The target was the tRNA threonylcarbamoyladenosine biosynthesis protein TsaE from Aminobacterium.

Target sequence: MEITTASPEETKQVGIYMSDHVYPGLSILLYGDLGAGKTMLVRGLGEGLGARGVRSPSFTLINEYNGRLPLAHVDLYRLEKGEEYDLGLSEYLDDGFVMVIEWPDRLNVLPPEDTWILFFDRVSENVRRISFEAKGEKACQKLHALYKELEESKS

Starting minibinder sequence: QNELSYDLTNSKAMAALIRLLWKVQDEDPEFYYENSGPFFEMFSEIMQSDLSPEEKSKKYKELYESLKEYYEKYKEEKKKKKQ

Folding the sequences together gives this model.
Amino acid sequence: MEITTASPEETKQVGIYMSDHVYPGLSILLYGDLGAGKTMLVRGLGEGLGARGVRSPSFTLINEYNGRLPLAHVDLYRLEKGEEYDLGLSEYLDDGFVMVIEWPDRLNVLPPEDTWILFFDRVSENVRRISFEAKGEKACQKLHALYKELEESKS
Amino acid sequence: QNELSYDLTNSKAMAALIRLLWKVQDEDPEFYYENSGPFFEMFSEIMQSDLSPEEKSKKYKELYESLKEYYEKYKEEKKKKKQ
Repeated sequence: MEITTASPEETKQVGIYMSDHVYPGLSILLYGDLGAGKTMLVRGLGEGLGARGVRSPSFTLINEYNGRLPLAHVDLYRLEKGEEYDLGLSEYLDDGFVMVIEWPDRLNVLPPEDTWILFFDRVSENVRRISFEAKGEKACQKLHALYKELEESKS
Repeated sequence: QNELSYDLTNSKAMAALIRLLWKVQDEDPEFYYENSGPFFEMFSEIMQSDLSPEEKSKKYKELYESLKEYYEKYKEEKKKKKQ
């Protein structure tokens, strides 16, 4: 599955559409270079969930939000090697968070189910391409529904 | 000379590598836990590099082939171990 956006606002709108299809315990892994649109997509997701920030006192890599679903925004750009086990990511998922992870290449374990992976390509200054993959039956069903909505919104 | 098919190639190379990693994890979780770390380190190095998207795509493909070859060799060794 693949979509193209022509502006940062369109990329944010994709995040808003995603908010209707996420579910408790879903991991969303964002692969892409700096400036590829990951942060704008996450803003849209948070906006669609009605998310309000809750400061995590112990972790600067994890930002928690309360909304229609609890959201954990994890940015692993500055993660030190071998520290991934200290983050408590599995506990967030067990607690029903939607977890969105930037720079997930720093993890040495891919989730075996309930996962979306988004690949961001910068096509030009304002144009982004986003490719989607899913793992697990429910994750695949929800991604298919999202894709139909995104395709209908472009035509 | 440049960017048109290049972006598509980069995303597809990353997707192929991720699908291979999921396959290895599904088939042999113990092998995955013991052996995937260096591949993730190399993946991270490629992603964070200043290489062009074309050069990154080539390196992702090389990493994919390395993991595939290493895993196939491991599976052959495991089958021969009958003592």

All structures and effects on binding described here were predicted by computer rather than measured.

The first round combined Ser11Pro and Lys12Gln in helix 1 of the binder, and predicted affinity rose. Ser11 had hydrogen-bonded to the target's Asp121, whereas the proline ring rested against that residue, Phe119 and Arg129. Lys12 had no steady partner, but Gln12 reached the target's Glu2, which also gained a hydrogen bond from binder Thr9. A closer fit to these target strands probably outweighed the few contacts lost, although neither mutation could be credited alone. Both were kept.

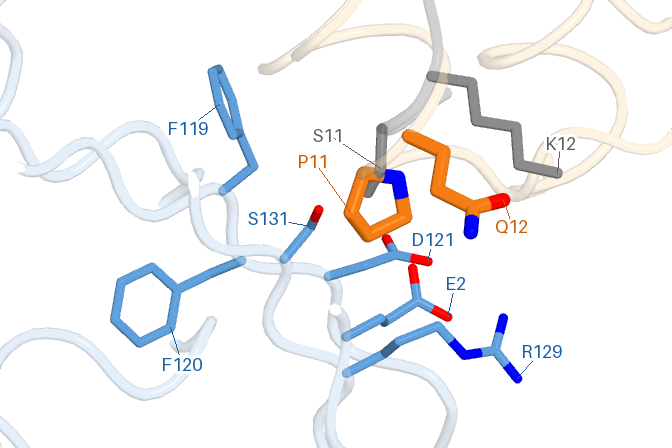
Ser11Pro and Lys12Gln near target Glu2, Phe119, Asp121 and Arg129, with old side chains in gray, new ones in orange and target residues in blue. Each close-up shows one of several predicted models, with close polar atoms joined by dashes; the text counts only contacts that most of the models share.

Ala15Asn, also in helix 1, caused a large fall in predicted affinity. The alanine methyl group had sat against the target's Phe119 and Glu133, and with asparagine no reliable binding arrangement emerged. The site may have had too little room for a larger side chain. Ala15 was retained.

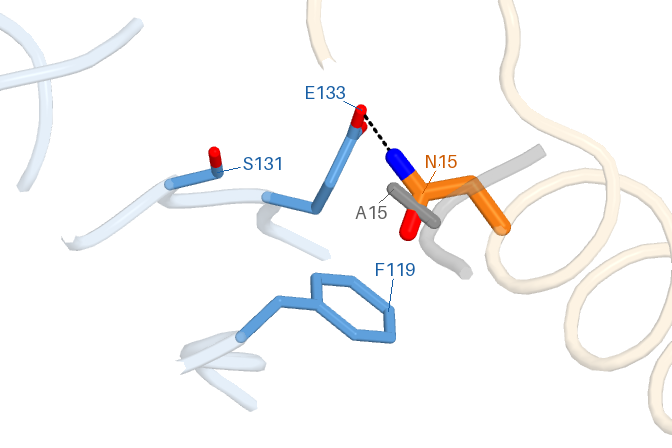
Ala15Asn beside target Phe119, Ser131 and Glu133.

One helical turn further along, Arg19Met raised predicted affinity. Arginine had formed a salt bridge with the target's Glu133, while methionine lay against both Glu133 and Lys135, and binder Trp22 gained contact with target Leu29. A flexible, uncharged chain plausibly covered the hydrocarbon parts of these residues without placing a positive charge near the lysine. Met19 was carried forward.

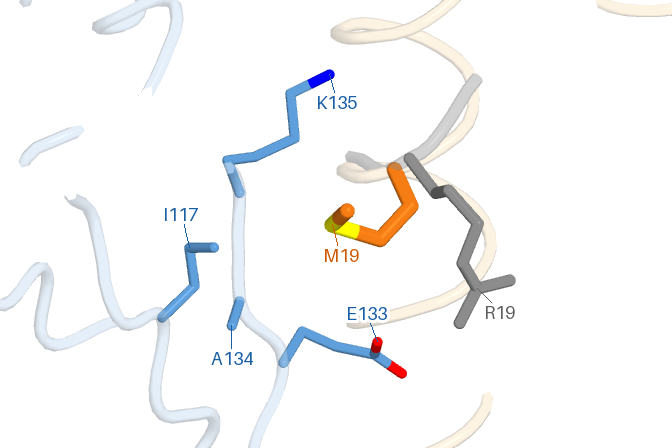
Arg19Met with target Ile117, Glu133 and Lys135.

Predicted affinity rose with Pro53Ser in helix 3. Proline, which cannot donate a hydrogen bond, had only grazed the target's Asp121. Serine formed one with that residue, the likely source of the gain, and became part of the best design so far.

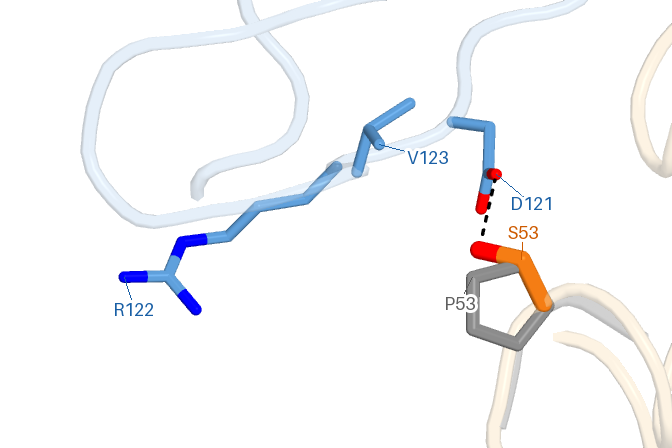
Pro53Ser next to target Asp121, Arg122 and Val123.

Tyr33Met, in helix 2, left predicted affinity essentially unchanged. The tyrosine had no lasting contact with the target, and methionine merely brushed its loop residues Asn108 and Val109. Neither side chain appeared to contribute much, and the mutation was not adopted.

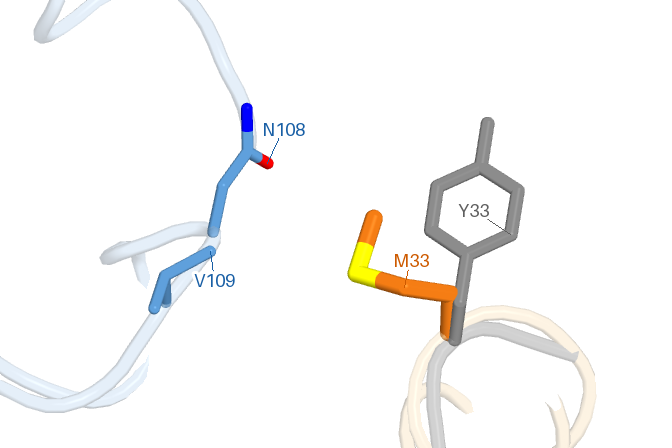
Tyr33Met near target Asn108 and Val109.

At the neighboring position, Tyr32Asn lowered predicted affinity sharply. Tyr32 had only lightly touched the target's Asn108 and Leu110, and asparagine made no steady contact. Binder Met19 also lost target Lys135, and binder Phe40 lost target Asp105. The tyrosine's own contacts were too slight to explain the fall, so its ring may have helped hold the binder's helices in position. It stayed in place.

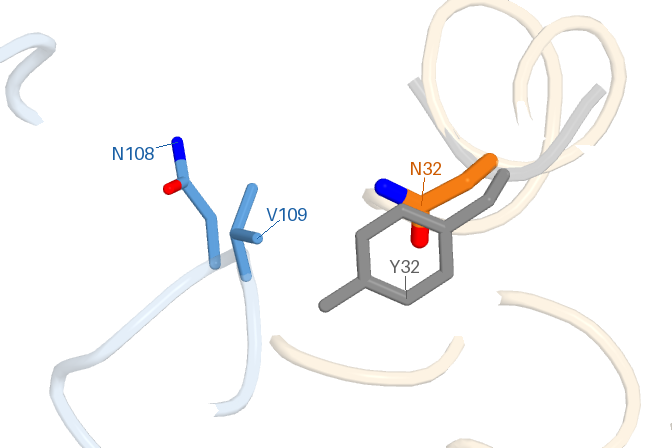
Tyr32Asn near target Asn108 and Val109, with the old binder superimposed on the new pose.

The next round reversed a charge in helix 1 with Asp26Lys, and predicted affinity fell. The salt bridge from Asp26 to the target's Lys135 disappeared, and the new lysine found no partner. Binder Met19 also exchanged its contact with Lys135 for one with target Ile117. Lost attraction, perhaps with repulsion between the lysines, was the simplest explanation, and the aspartate was kept.

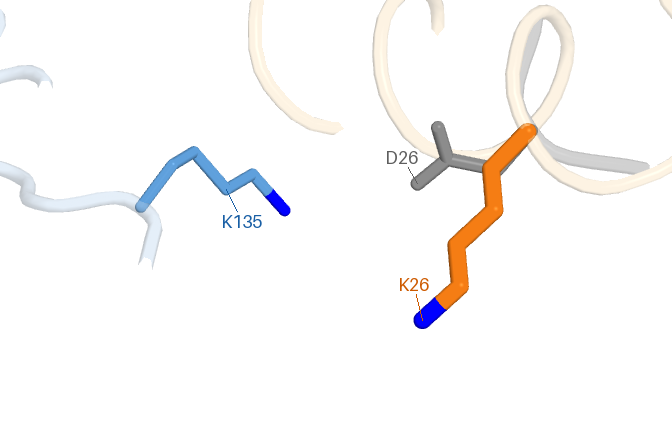
Asp26Lys and target Lys135.

Met19Ser and Gln48Glu together reduced predicted affinity. Serine, a much shorter residue, lost methionine's contacts with the target's Glu133 and Lys135. In helix 2, Glu48 stayed against target Trp103 and formed a salt bridge with Lys81, but no longer touched Asp33. The new ion pair evidently did not offset the losses, though the two effects could not be separated. Neither mutation was kept.

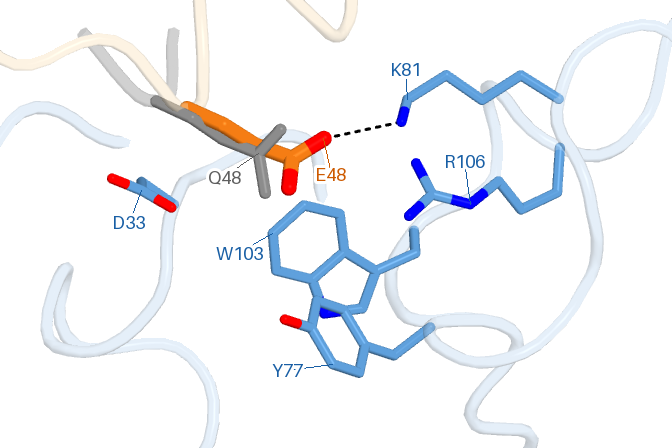
Gln48Glu among target Asp33, Tyr77, Lys81 and Trp103.

With Ile18Trp in helix 1, predicted affinity fell. Isoleucine had rested on the target's Tyr31 and Phe119, and tryptophan kept both while also reaching Asp105 and Leu110. However, binder Trp22 lost its packing against target Pro111 and Thr115, and binder Phe40 lost Asp105. The bulky ring seemed to win its contacts by crowding out its neighbors, and Ile18 remained.

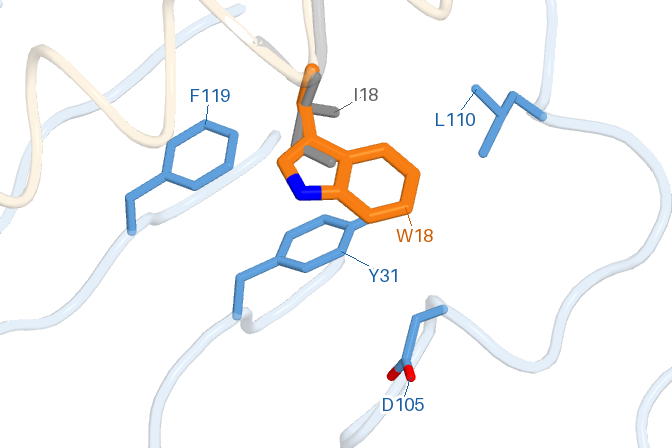
Ile18Trp with target Tyr31, Asp105, Leu110 and Phe119.

A steep fall in predicted affinity followed Tyr32Leu and Ser44Gln, both in helix 2. Like asparagine before it, Leu32 made no steady target contact, and binder Met19 again lost target Lys135. Gln44 gave up serine's hydrogen bond to the target's Asp105 and only skimmed Trp103, Asp105 and Arg106. Removing the tyrosine might have been enough, leaving the cost of Ser44Gln uncertain. The pair was discarded.

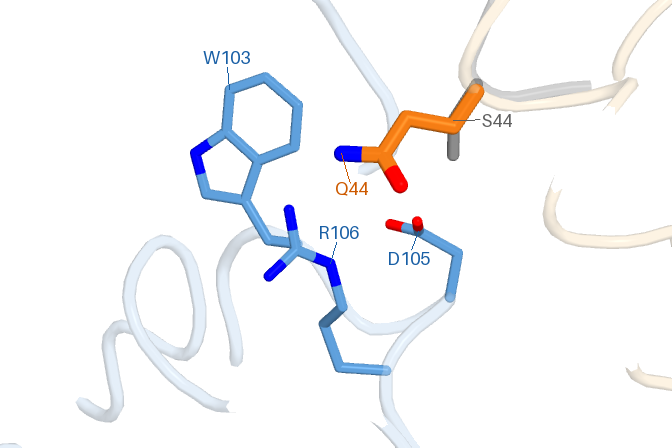
Ser44Gln facing target Trp103, Asp105 and Arg106.

Pairing Trp22Gln with Gln48Leu lowered predicted affinity. In helix 1, Trp22 had nestled among the target's Leu29, Leu110, Pro111, Thr115, Ile117 and Lys135, with a hydrogen bond to the Pro111 backbone. Glutamine retained only Leu110. Leu48 still met target Trp103 but not Asp33. Vacating the largely hydrophobic tryptophan site was probably the greater loss, although it was not tested alone. Both mutations were rejected.

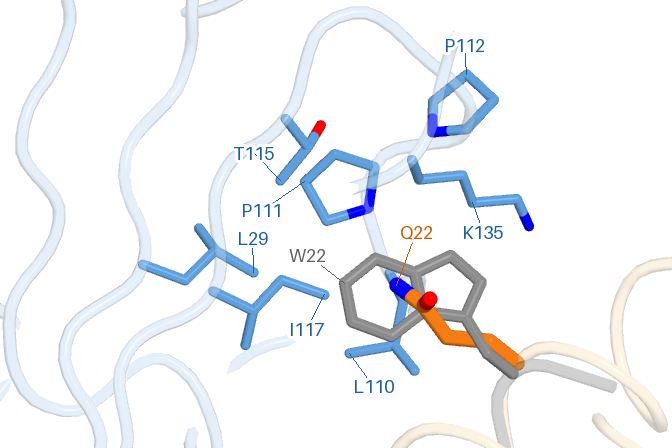
Trp22Gln among target Leu29, Leu110, Pro111, Thr115, Ile117 and Lys135.

Met14Val and Gln25Trp were introduced together in helix 1, and predicted affinity fell markedly. Met14 had lain across the target's Tyr31 and Phe119, while Gln25 had touched Leu110 and hydrogen-bonded to its backbone. The variant had no dependable modelled placement, so its contacts could not be assessed. Either the short, branched valine or the bulky tryptophan could have upset the fit, and neither was carried forward.

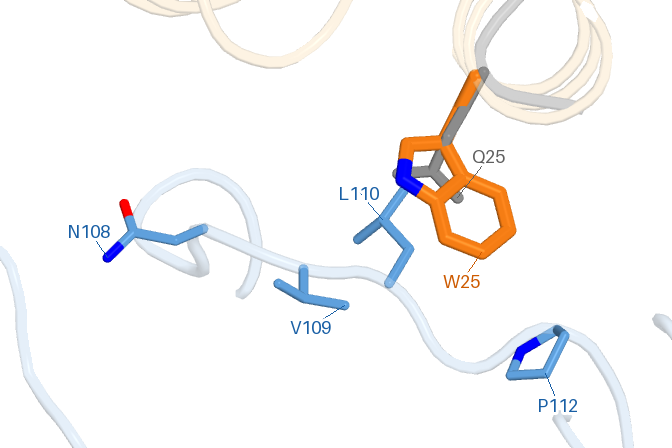
Gln25Trp beside target Asn108, Val109, Leu110 and Pro112.

Met19His produced a large fall in predicted affinity. Histidine still touched the target's Glu133 but lost Lys135. Together with the arginine and serine variants, this suggested a preference for a long, uncharged chain that could span both residues, although that one loss hardly explained the size of the fall. Methionine was retained.

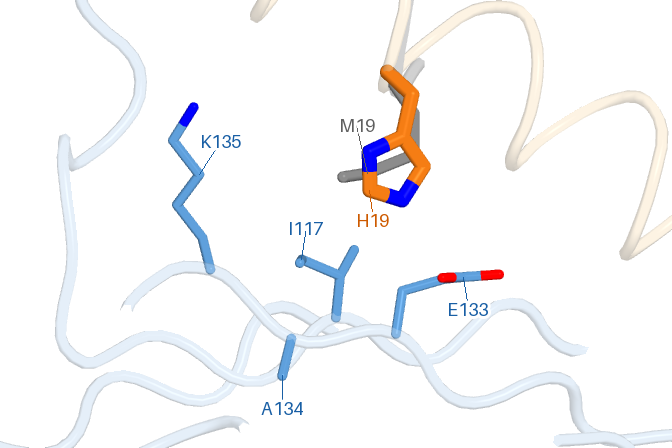
Met19His with target Ile117, Glu133 and Lys135.

Predicted affinity fell when Phe43Val and Met47Gln were combined in helix 2. Phe43 had packed against the target's Tyr31, which valine scarcely reached. Gln47 kept methionine's contacts with target Gly32 and Trp103, lost Asp33, and added hydrogen bonds to Asp105 and the Gly32 backbone. Binder Lys56 also gained a salt bridge with target Asp33. These polar gains apparently did not repay the lost nonpolar packing, and the pair was dropped.

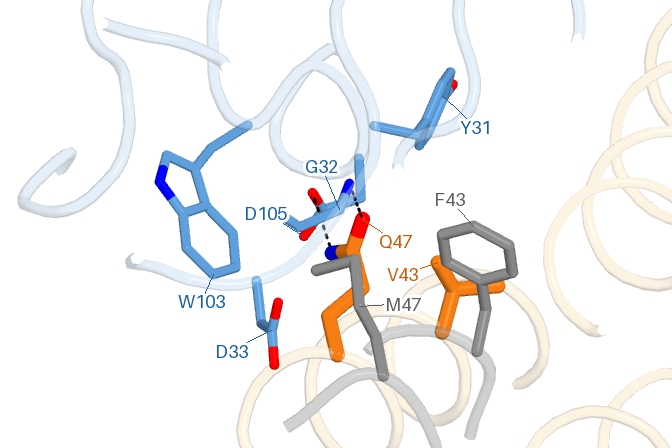
Met47Gln and Phe43Val near target Tyr31, Gly32, Asp33, Trp103 and Asp105.

Ile18Val made no appreciable difference to predicted affinity. Valine preserved the contacts with the target's Tyr31 and Phe119 despite having one carbon fewer. The site thus seemed to tolerate slight trimming better than the bulk of tryptophan. The best design so far kept isoleucine.

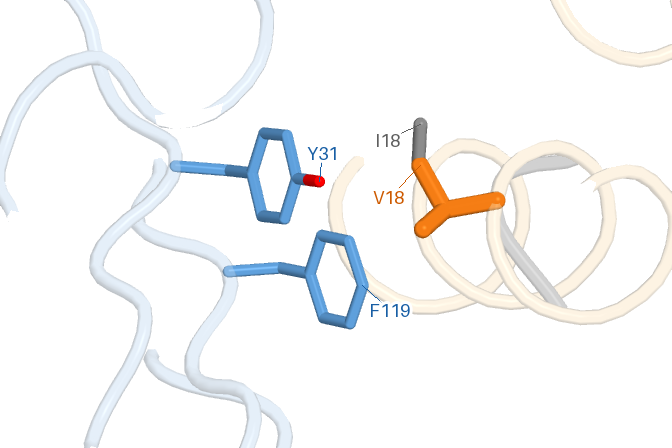
Ile18Val against target Tyr31 and Phe119.

The combination of Phe43Tyr and Gln48Met decreased predicted affinity. Tyr43 still met the target's Tyr31, and Met48 touched Asp33 and Trp103 as glutamine had. Nearby, binder Phe40 lost target Leu110 and gained Lys81. The added hydroxyl might have disturbed the packing, but the contacts offered no clear explanation. Neither mutation was adopted.

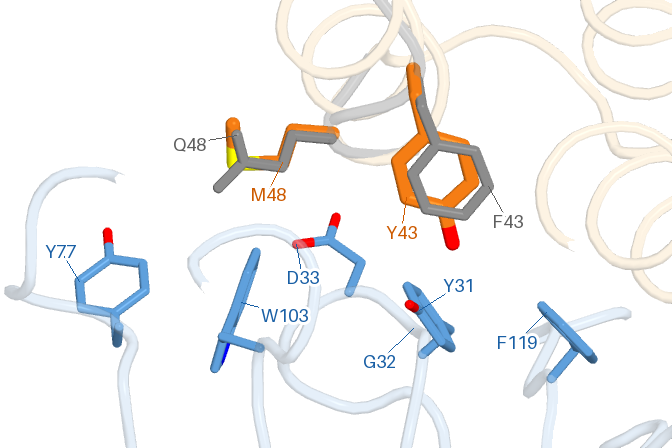
Gln48Met and Phe43Tyr with target Tyr31, Asp33, Trp103 and Phe119.

Asn10Arg, near the start of helix 1, brought predicted affinity down steeply. Asparagine had hydrogen-bonded to the target's Asp121. Arginine formed a salt bridge there and a hydrogen bond to the target's Phe120 backbone, while binder Gln48 lost target Asp33. These contacts did not account for the result, though confining a long, charged side chain may have been costly. Asn10 was kept.

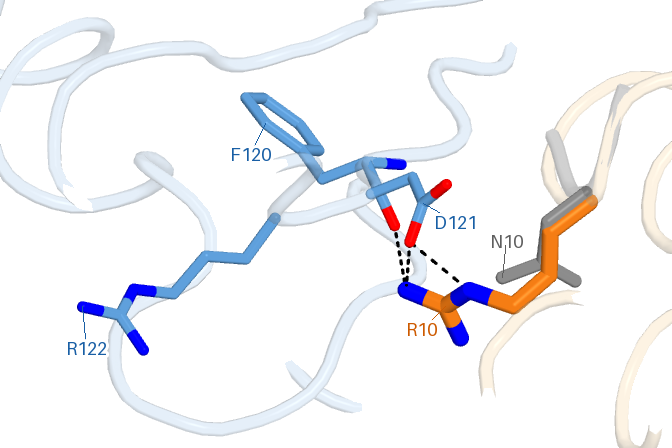
Asn10Arg beside target Phe120, Asp121 and Arg122.

Predicted affinity fell substantially with Ala15Arg. Arginine kept alanine's contact with the target's Phe119, reached Ser131 and formed a salt bridge with Glu133. However, the binder shifted on the target, and its Thr9 lost hold of target Glu2 and Arg129, even as helices 2 and 3 gained contacts. As with asparagine, the larger residue probably prevented helix 1 from sitting close, and the mutation was rejected.

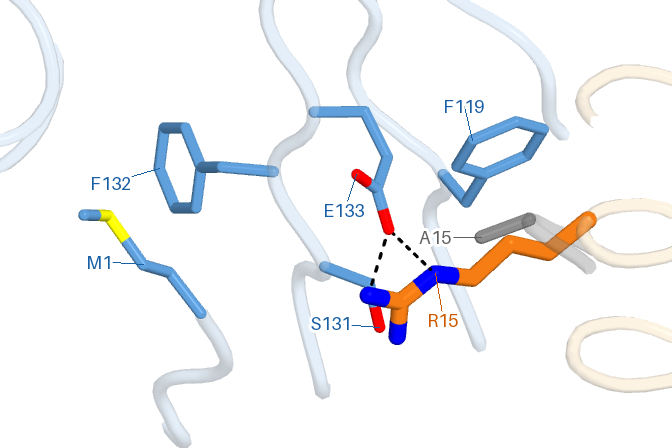
Ala15Arg with target Phe119, Ser131 and Glu133.

The best design overall carried Ser11Pro, Lys12Gln, Arg19Met and Pro53Ser. Its predicted affinity was far higher than that of the starting binder, and its interface was modelled with confidence.

Final sequence: QNELSYDLTNPQAMAALIMLLWKVQDEDPEFYYENSGPFFEMFSEIMQSDLSSEEKSKKYKELYESLKEYYEKYKEEKKKKKQ

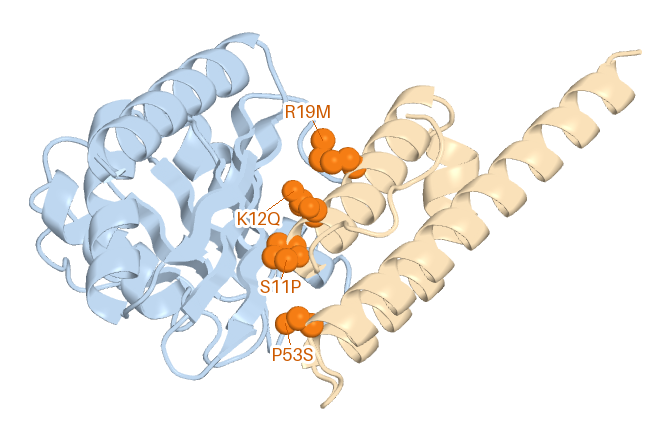
The final complex, with the target in pale blue, the binder in pale orange and the side chains that differ from the start as orange spheres.

Overall, the predictions favored a binder whose helix 1 lay closely along the target's strands. The target's Tyr31 and Phe119 were covered by nonpolar binder residues: Met14, a small alanine at 15, a medium-sized isoleucine or valine at 18, and Phe43. Binder Trp22 filled the site around target Leu110, Pro111 and Ile117, supported by Gln25. Target Lys135 was best served by a flexible methionine at binder position 19 and a negative charge at 26. At the other end, binder Pro11 and Gln12 were favored as a pair, and target Asp121 suited compact, neutral hydrogen-bond donors, Asn10 and Ser53. In helix 2, the predictions supported keeping Tyr32 despite its light contact, along with Ser44, Met47 and Gln48 near target Asp105 and Trp103, although the evidence for those three came only from paired mutations.

The changes to avoid, according to the predictions, were larger residues at binder positions 10, 15 and 18, histidine at 19, a positive charge facing target Lys135, and removal of the binder's aromatic side chains at 22, 32 and 43. New salt bridges and hydrogen bonds did not raise predicted affinity when they came at the expense of the existing fit.